Interviewer: The target is the HPt domain-containing protein from Fundidesulfovibrio magnetotacticus.

Target sequence: MRERFRVAFGLPEESVDHLVATSRKAVAQGLARLAASCATGDRAALSHWSHSLKGSLLNAGLDDEALRARRIEELAASAPMDVLAGRVAILSLGLAAFLDGS

Starting nanobody, numbered sequentially: QVQLVEYGGGSVQAGGYLRLSCVASGSLSSLALVGWYRQAPGKERELVASIFSDGITDYADSVKGRFTISRDNAKNTVYLQMNSLKPEDTAVYYCAALSRSNLLRAYWGQGTQVTVSS

Here is the predicted structure of the unmutated complex.
Amino acid sequence: MRERFRVAFGLPEESVDHLVATSRKAVAQGLARLAASCATGDRAALSHWSHSLKGSLLNAGLDDEALRARRIEELAASAPMDVLAGRVAILSLGLAAFLDGS
Amino acid sequence: QVQLVEYGGGSVQAGGYLRLSCVASGSLSSLALVGWYRQAPGKERELVASIFSDGITDYADSVKGRFTISRDNAKNTVYLQMNSLKPEDTAVYYCAALSRSNLLRAYWGQGTQVTVSS
Repeated sequence: MRERFRVAFGLPEESVDHLVATSRKAVAQGLARLAASCATGDRAALSHWSHSLKGSLLNAGLDDEALRARRIEELAASAPMDVLAGRVAILSLGLAAFLDGS
Repeated sequence: QVQLVEYGGGSVQAGGYLRLSCVASGSLSSLALVGWYRQAPGKERELVASIFSDGITDYADSVKGRFTISRDNAKNTVYLQMNSLKPEDTAVYYCAALSRSNLLRAYWGQGTQVTVSS
């Protein structure tokens, strides 16, 4: 992710640090809202926050995680809630390293 | 609270196999999901396999068919059987887990080195 920002935009290291921190914050907030949507069983919120999180993940260069979010978005209206909650948990674990700053 | 310790890392030739263990100090039943990450030199950590408390599993495409995750609740242990190992599987392997009470915070092990030589 840091290299992508530096290469794609030609940014100084200080600006890259800021973009990485902003991306981490956006992903953490989106994930928290997605998890809350599972807990309440709110399918519209699941669709909304999975779509929003997918965008944040693509911007951060986390393509595999973005595909997982896209799949949640695709299933939000129809899949059993326990299947959706399981997919959210897998996405959460997959993002753990990014959110810890490793 | 929960501590995770990895065992079973080592060096093998390509085509070989290893089995990693992740032992939890607390009850494994308090964890919603346990998984294995790996981090190759100069790369970011990636989740390669995960297992739910009910035994349902998930795998990254890069390891499907070669790696198997399993759990033994009586031993508070999660295993990663790694078969048909390739040099690109060389990495530090970390056990990670989510508690049932907080899906946003992971517990991490210290890591165990796996080296696959051609």

Designer: Every structure and every effect on binding here comes from computation, not from experiment.

Interviewer: What does p.Asp58Ser do in the binder's CDR2?

Designer: It is predicted to destabilize the complex. Asp58 rests against target Ile90, and the shorter, uncharged serine may fill that spot less well. The mutant cannot be placed reliably on the target, so this is only an inference.

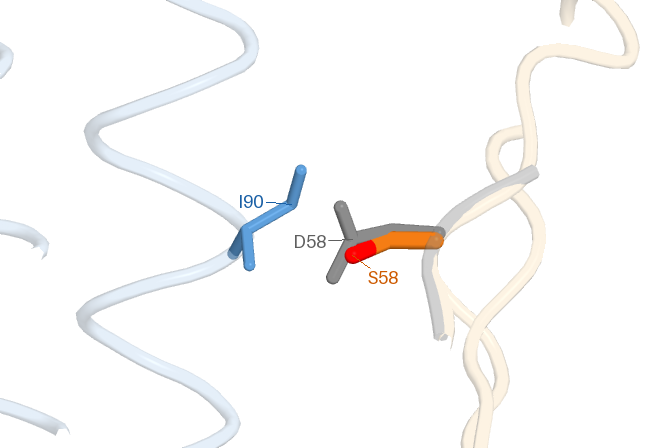
Binder replacement p.Asp58Ser overlaid on the earlier pose near target Ile90, with the old side chain gray, the new one orange and the target blue. Each close-up shows one of several predicted models, with close polar atoms joined by dashes; the description keeps to bonds found in a majority of the models.

Interviewer: How about p.Phe52Asn in CDR2 with p.Leu104Asn in CDR3?

Designer: The pair underperforms in silico. Binder Phe52 covers target Gly86, Ala89 and Ile90, while binder Leu104 meets target Leu31 and Ala32. Polar amides probably suit these nonpolar patches poorly, but the mutant's position is uncertain and neither replacement can be singled out.

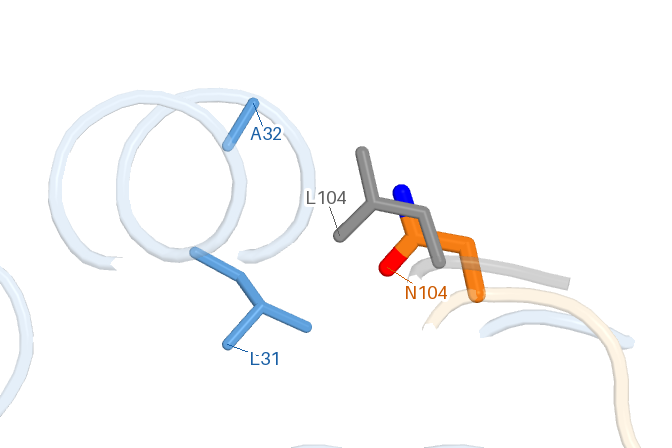
Binder replacement p.Leu104Asn with target Leu31 and Ala32.

Interviewer: And p.Gly35Met, in CDR1?

Designer: The predicted effect is negative. Binder Gly35 just grazes target Leu93. No dependable arrangement emerges with methionine, which may need room that is only available because glycine has no side chain.

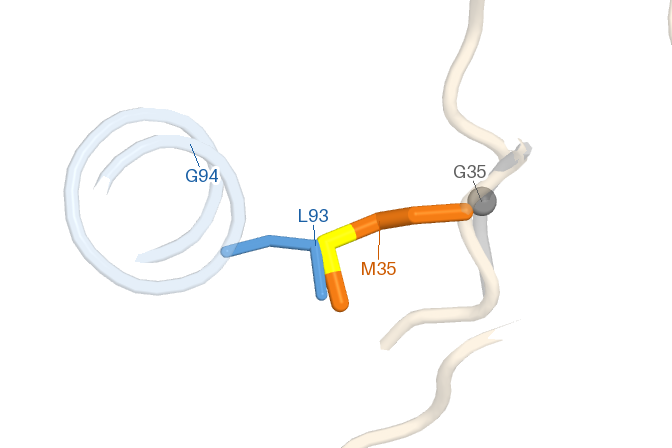
Binder replacement p.Gly35Met overlaid near target Leu93 and Gly94.

Interviewer: What if p.Gly35Asp comes with p.Leu98Ile in CDR3?

Designer: Together they are predicted to destabilize the complex. Aspartate would bring a charge beside target Leu93, and isoleucine would move the branch point of a side chain that lies against target Ser92 and Leu93. Either could hurt, and the model is too uncertain to say which.

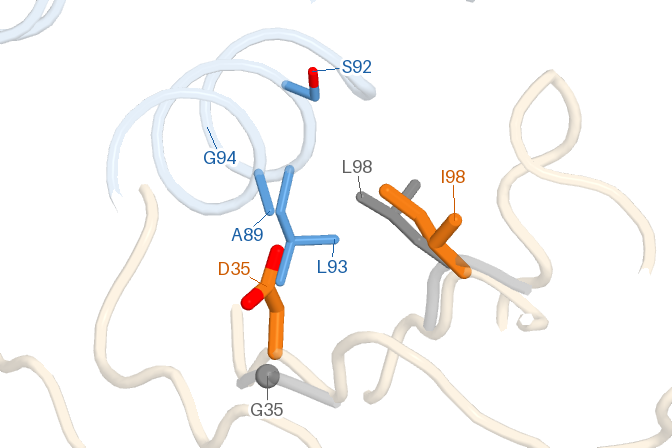
Binder replacements p.Leu98Ile and p.Gly35Asp overlaid near target Ala89, Ser92, Leu93 and Gly94.

Interviewer: Take p.Leu33Phe in CDR1 and p.Ser50Tyr in CDR2.

Designer: This mutant also underperforms in silico. Binder Leu33 already touches target Ala89 and Leu93, and binder Ser50 brushes target Ile90 and Leu93. Two added rings might crowd that helix, though there is no trustworthy structure to show it.

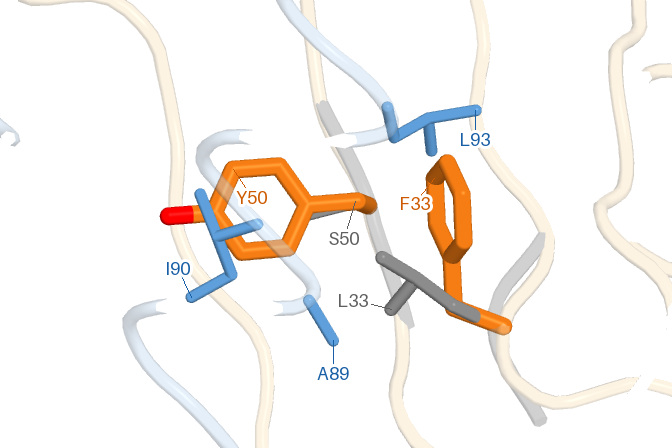
Binder replacements p.Leu33Phe and p.Ser50Tyr overlaid near target Ala89, Ile90 and Leu93.

Interviewer: What about p.Ala32Ile with p.Leu33Ala, both in CDR1?

Designer: They are predicted to stabilize the complex, and this mutant becomes the incumbent. Binder Ile32 reaches target Ala89, where alanine had no lasting contact. Binder Ala33 keeps Ala89 but gives up close packing with Leu93. Elsewhere, binder Asp58 gains a salt bridge to target Arg68, and binder Glu44 loses a hydrogen bond to the backbone of target Met1. Shifting the bulk along the loop may improve the fit, but the credit belongs to the pair.

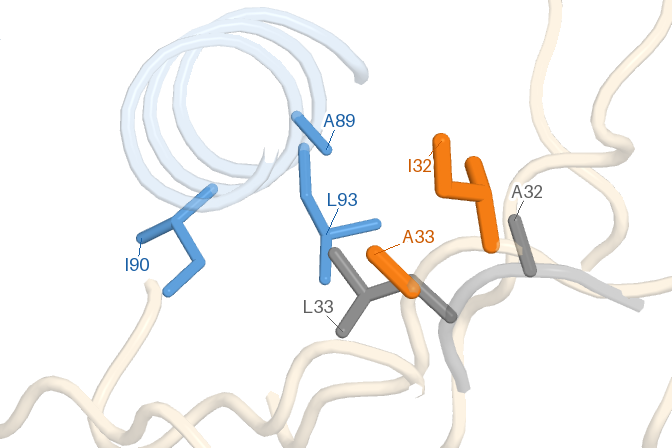
Binder replacements p.Leu33Ala and p.Ala32Ile with target Ala89, Ile90 and Leu93.

Interviewer: How does p.Ala96Phe, in CDR3, fare on that incumbent?

Designer: The predicted effect is strongly negative. Binder Ala96 makes only glancing contact with target Leu93. The mutant finds no convincing placement, and I infer that the space cannot take a ring.

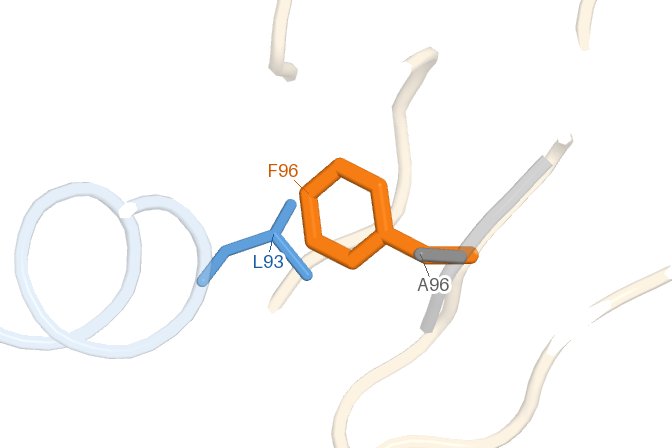
Binder replacement p.Ala96Phe overlaid near target Leu93.

Interviewer: And p.Leu104Pro?

Designer: It outperforms the incumbent in silico and takes its place. Proline retains leucine's contacts with target Leu31 and Ala32 and adds Ala28. It is still nonpolar, and its ring may steady CDR3. Binder Arg45 and Trp108 also settle against target Asp100. In exchange, binder Ile32, Leu47 and Phe52 lose their contacts with target Ala89, Gly94 and Gly86, respectively.

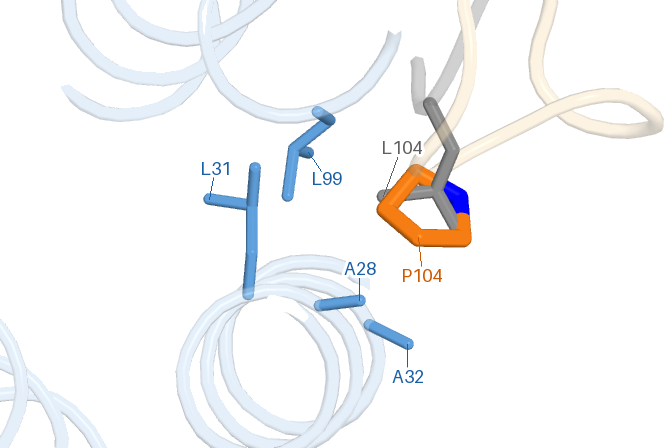
Binder replacement p.Leu104Pro with target Ala28, Leu31, Ala32 and Leu99.

Interviewer: What happens when p.Ala96Phe is combined with p.Pro104Tyr?

Designer: The combination is predicted to destabilize the complex severely. It puts rings in place of the alanine near target Leu93 and the proline against target Ala28, Leu31 and Ala32, and the new contacts are unresolved. Phe96 alone already carries a large predicted penalty, so this says little about tyrosine.

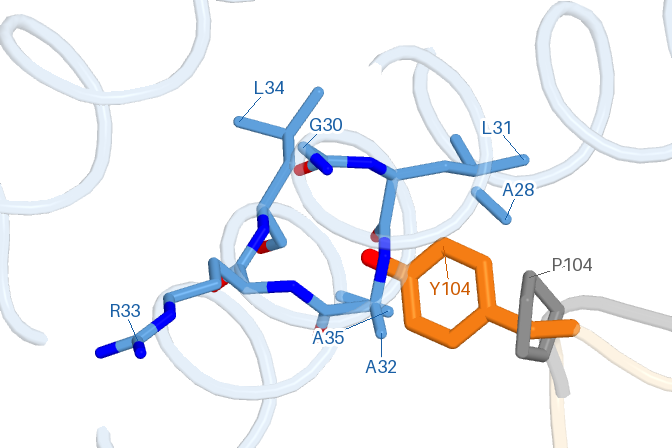
Binder replacement p.Pro104Tyr overlaid near target Ala28, Leu31, Ala32 and Ala35.

Interviewer: What about p.Ala33Leu with p.Ile56Val in CDR2?

Designer: That mutant underperforms badly in silico. In the incumbent, binder Ala33 only skims target Leu93, and binder Ile56 has no consistent partner. The restored leucine may be too bulky now that Ile32 is next to it. However, the mutant's placement is unclear, and valine could contribute too.

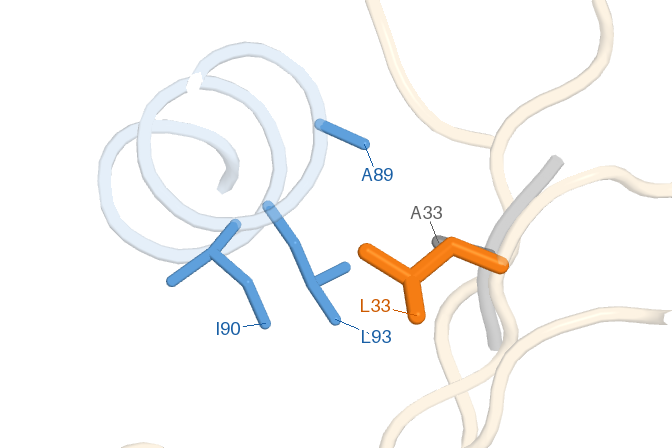
Binder replacement p.Ala33Leu with target Ala89, Ile90 and Leu93.

Interviewer: And p.Phe52Leu with p.Pro104Leu?

Designer: The predicted effect is positive, giving a new incumbent. Binder Leu52 holds target Ile90 and trades Ala89 for Gly86, while binder Leu104 keeps target Leu31 and Ala32 but lets go of Ala28. Binder Ile32 regains target Ala89, and binder Asp58 engages both Arg68 and Ile90. The packing against target Asp100 disappears.

This mutant differs from the incumbent before Pro104 only at position 52, and it outperforms that design too, so Leu52 earns credit. A smaller nonpolar side chain may let its neighbors seat better.

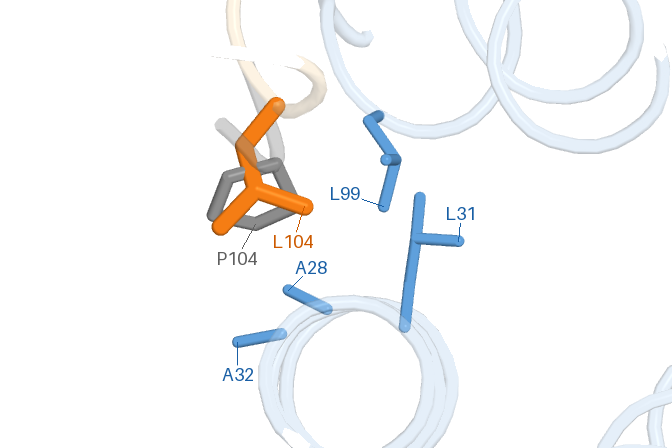
Binder replacement p.Pro104Leu with target Ala28, Leu31, Ala32 and Leu99.

Interviewer: What does p.Asp58Ile do from there?

Designer: It is predicted to destabilize the complex. Isoleucine preserves the contact with target Ile90 but cannot form the salt bridge to target Arg68. Since serine also falls short here, the negative charge seems to matter.

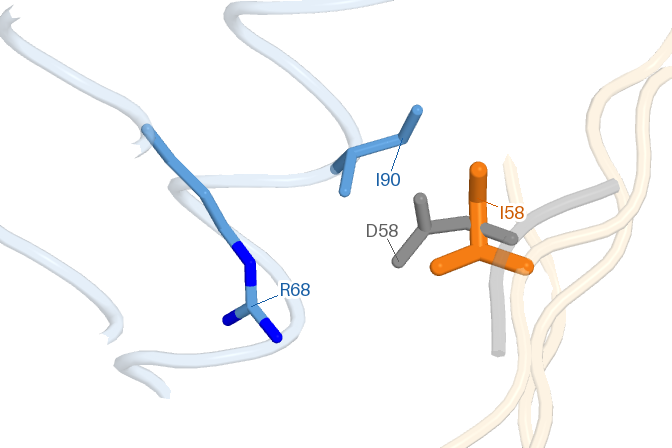
Binder replacement p.Asp58Ile with target Arg68 and Ile90.

Interviewer: How about p.Ala97Thr and p.Leu103Val, both in CDR3?

Designer: In silico, they underperform. Binder residue 97 stays at the fringe of target Leu93 either way. Binder Leu103 has a backbone hydrogen bond to target Ser92, whereas valine merely brushes Ser92 and Ala35. Target Ala89 also loses binder Ile32 and gains binder Leu98. Both new residues branch close to the backbone, so either might reshape the loop and cost that bond.

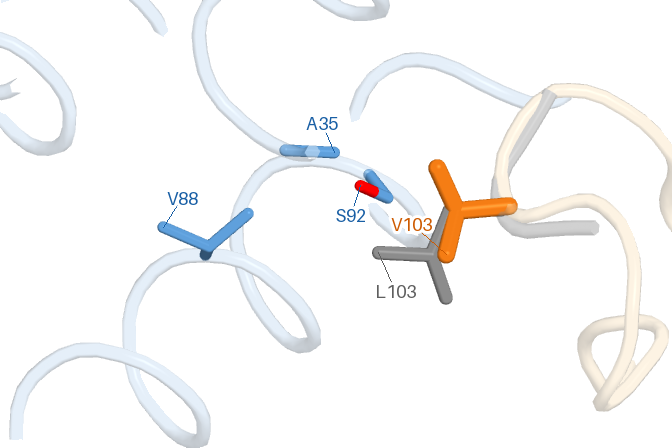
Binder replacement p.Leu103Val with target Ala35, Val88 and Ser92.

Interviewer: And p.Leu98Tyr?

Designer: The predicted effect is large and negative. Binder Leu98 nestles against target Ser92 and Leu93. Tyrosine's long, rigid side chain probably does not fit there, though the prediction offers no reliable geometry to confirm it.

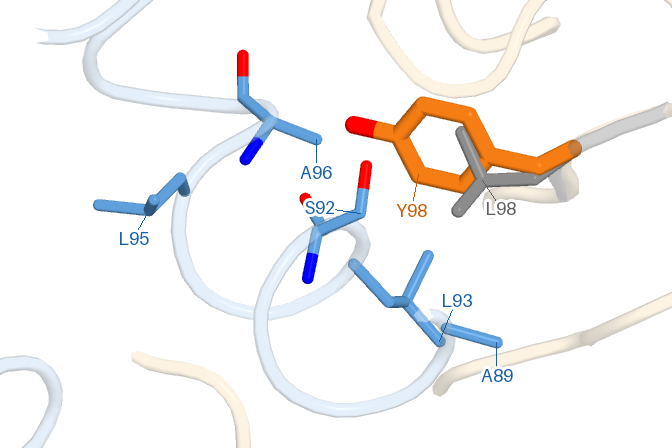
Binder replacement p.Leu98Tyr overlaid near target Ala89, Ser92, Leu93 and Ala96.

Interviewer: What of p.Ala96Leu together with p.Leu98Gln?

Designer: They underperform by a wide margin in silico. Binder Leu96 now presses on target Leu93, while binder Gln98 leaves it, touches Ala89 and hydrogen-bonds to Ser92. Binder Ile32 and Leu104 also pick up target Ala85 and Ala35, respectively. These contacts do not explain the loss. Crowding at 96 and a partly buried amide at 98 are both possible causes.

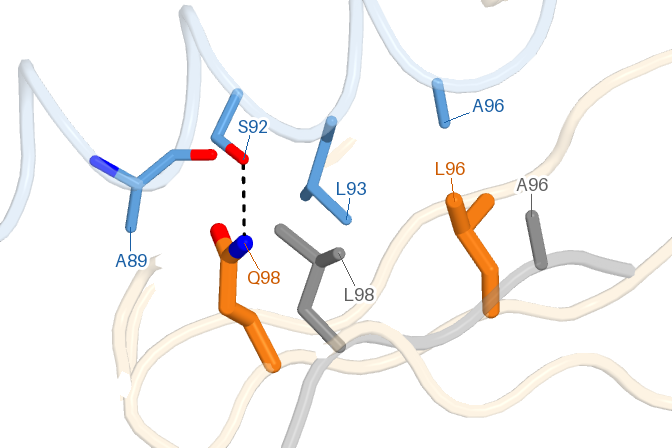
Binder replacements p.Leu98Gln and p.Ala96Leu with target Ala89, Ser92, Leu93 and Ala96.

Interviewer: What does p.Gly35Val do?

Designer: It is predicted to destabilize the complex greatly. Where glycine grazes target Leu93, valine meets Ile90, and the whole binder shifts. Binder Ile32 slides from target Ala89 to Ala85 and Gly86, and binder Ala33 reaches Ile90. Binder Tyr37, in the framework, loses its hydrogen bonds to the backbone of target Leu93 and Ala96. The added side chain seems to push the binder out of register.

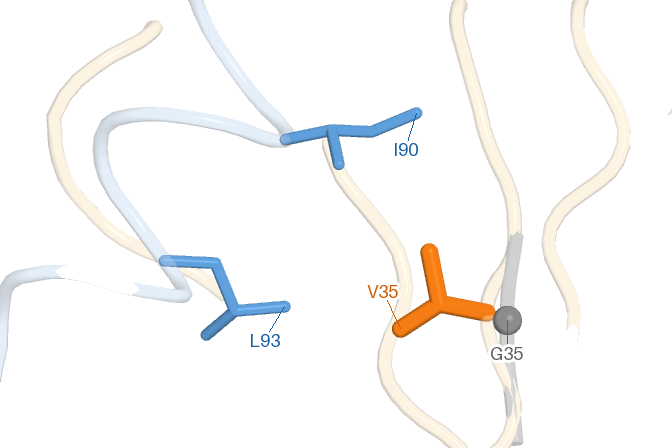
Binder replacement p.Gly35Val with target Ile90 and Leu93, the old binder overlaid on the new pose.

Interviewer: And p.Gly35Ile?

Designer: Again the predicted effect is strongly negative, this time without a credible placement. Methionine, valine and isoleucine each underperform as single replacements, which suggests that the binder needs to leave this space open beside target Leu93.

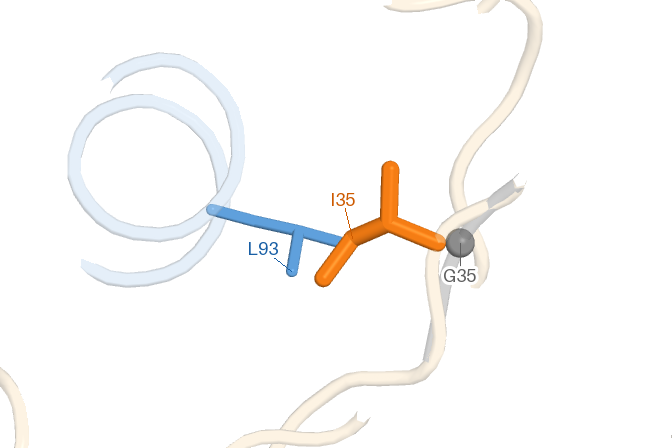
Binder replacement p.Gly35Ile overlaid near target Leu93.

Interviewer: Which design comes out best overall?

Designer: The incumbent carrying p.Ala32Ile, p.Leu33Ala and p.Phe52Leu, with position 104 back at leucine. It far outperforms the starting nanobody in silico, although its predicted interface is only moderately confident.

Final sequence: QVQLVEYGGGSVQAGGYLRLSCVASGSLSSLIAVGWYRQAPGKERELVASILSDGITDYADSVKGRFTISRDNAKNTVYLQMNSLKPEDTAVYYCAALSRSNLLRAYWGQGTQVTVSS

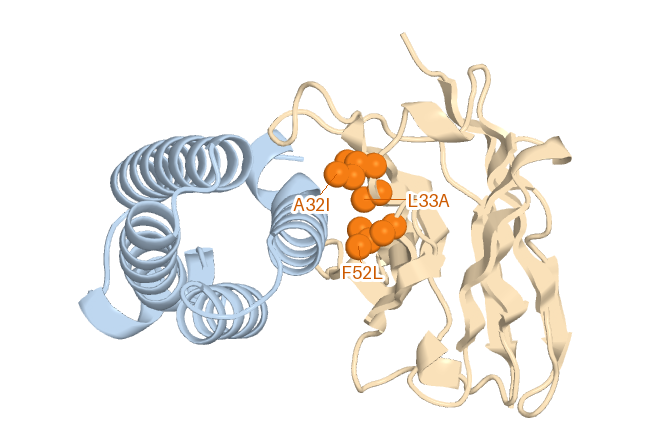
The whole final complex, with the target pale blue, the binder pale orange and the side chains that differ from the start as orange spheres.

Interviewer: So what does this target want from a binder?

Designer: The predictions favor a close, mostly nonpolar fit along the target helix from Gly86 to Ala97. In the binder's framework, Tyr37 hydrogen-bonds to the backbone of target Leu93, Gly94, Ala96 and Ala97, supported by packing from binder Arg45, Leu47 and Trp108. Arg45 also hydrogen-bonds to target Ser102. None of these framework residues is varied, so their importance is inferred from contacts alone.

In the loops, the predictions favor medium-sized aliphatic side chains: Ile32 on target Ala89, paired with a small Ala33; Leu52 on target Gly86 and Ile90; Leu98 on target Ser92 and Leu93; and leucine or proline at 104 on target Leu31 and Ala32. They also favor keeping binder Asp58 opposite target Arg68, and the backbone hydrogen bond from binder Leu103 to target Ser92.

What they disfavor most is added bulk around target Leu93. That means keeping glycine at binder position 35 and alanine at 96, and avoiding a large aromatic at 98.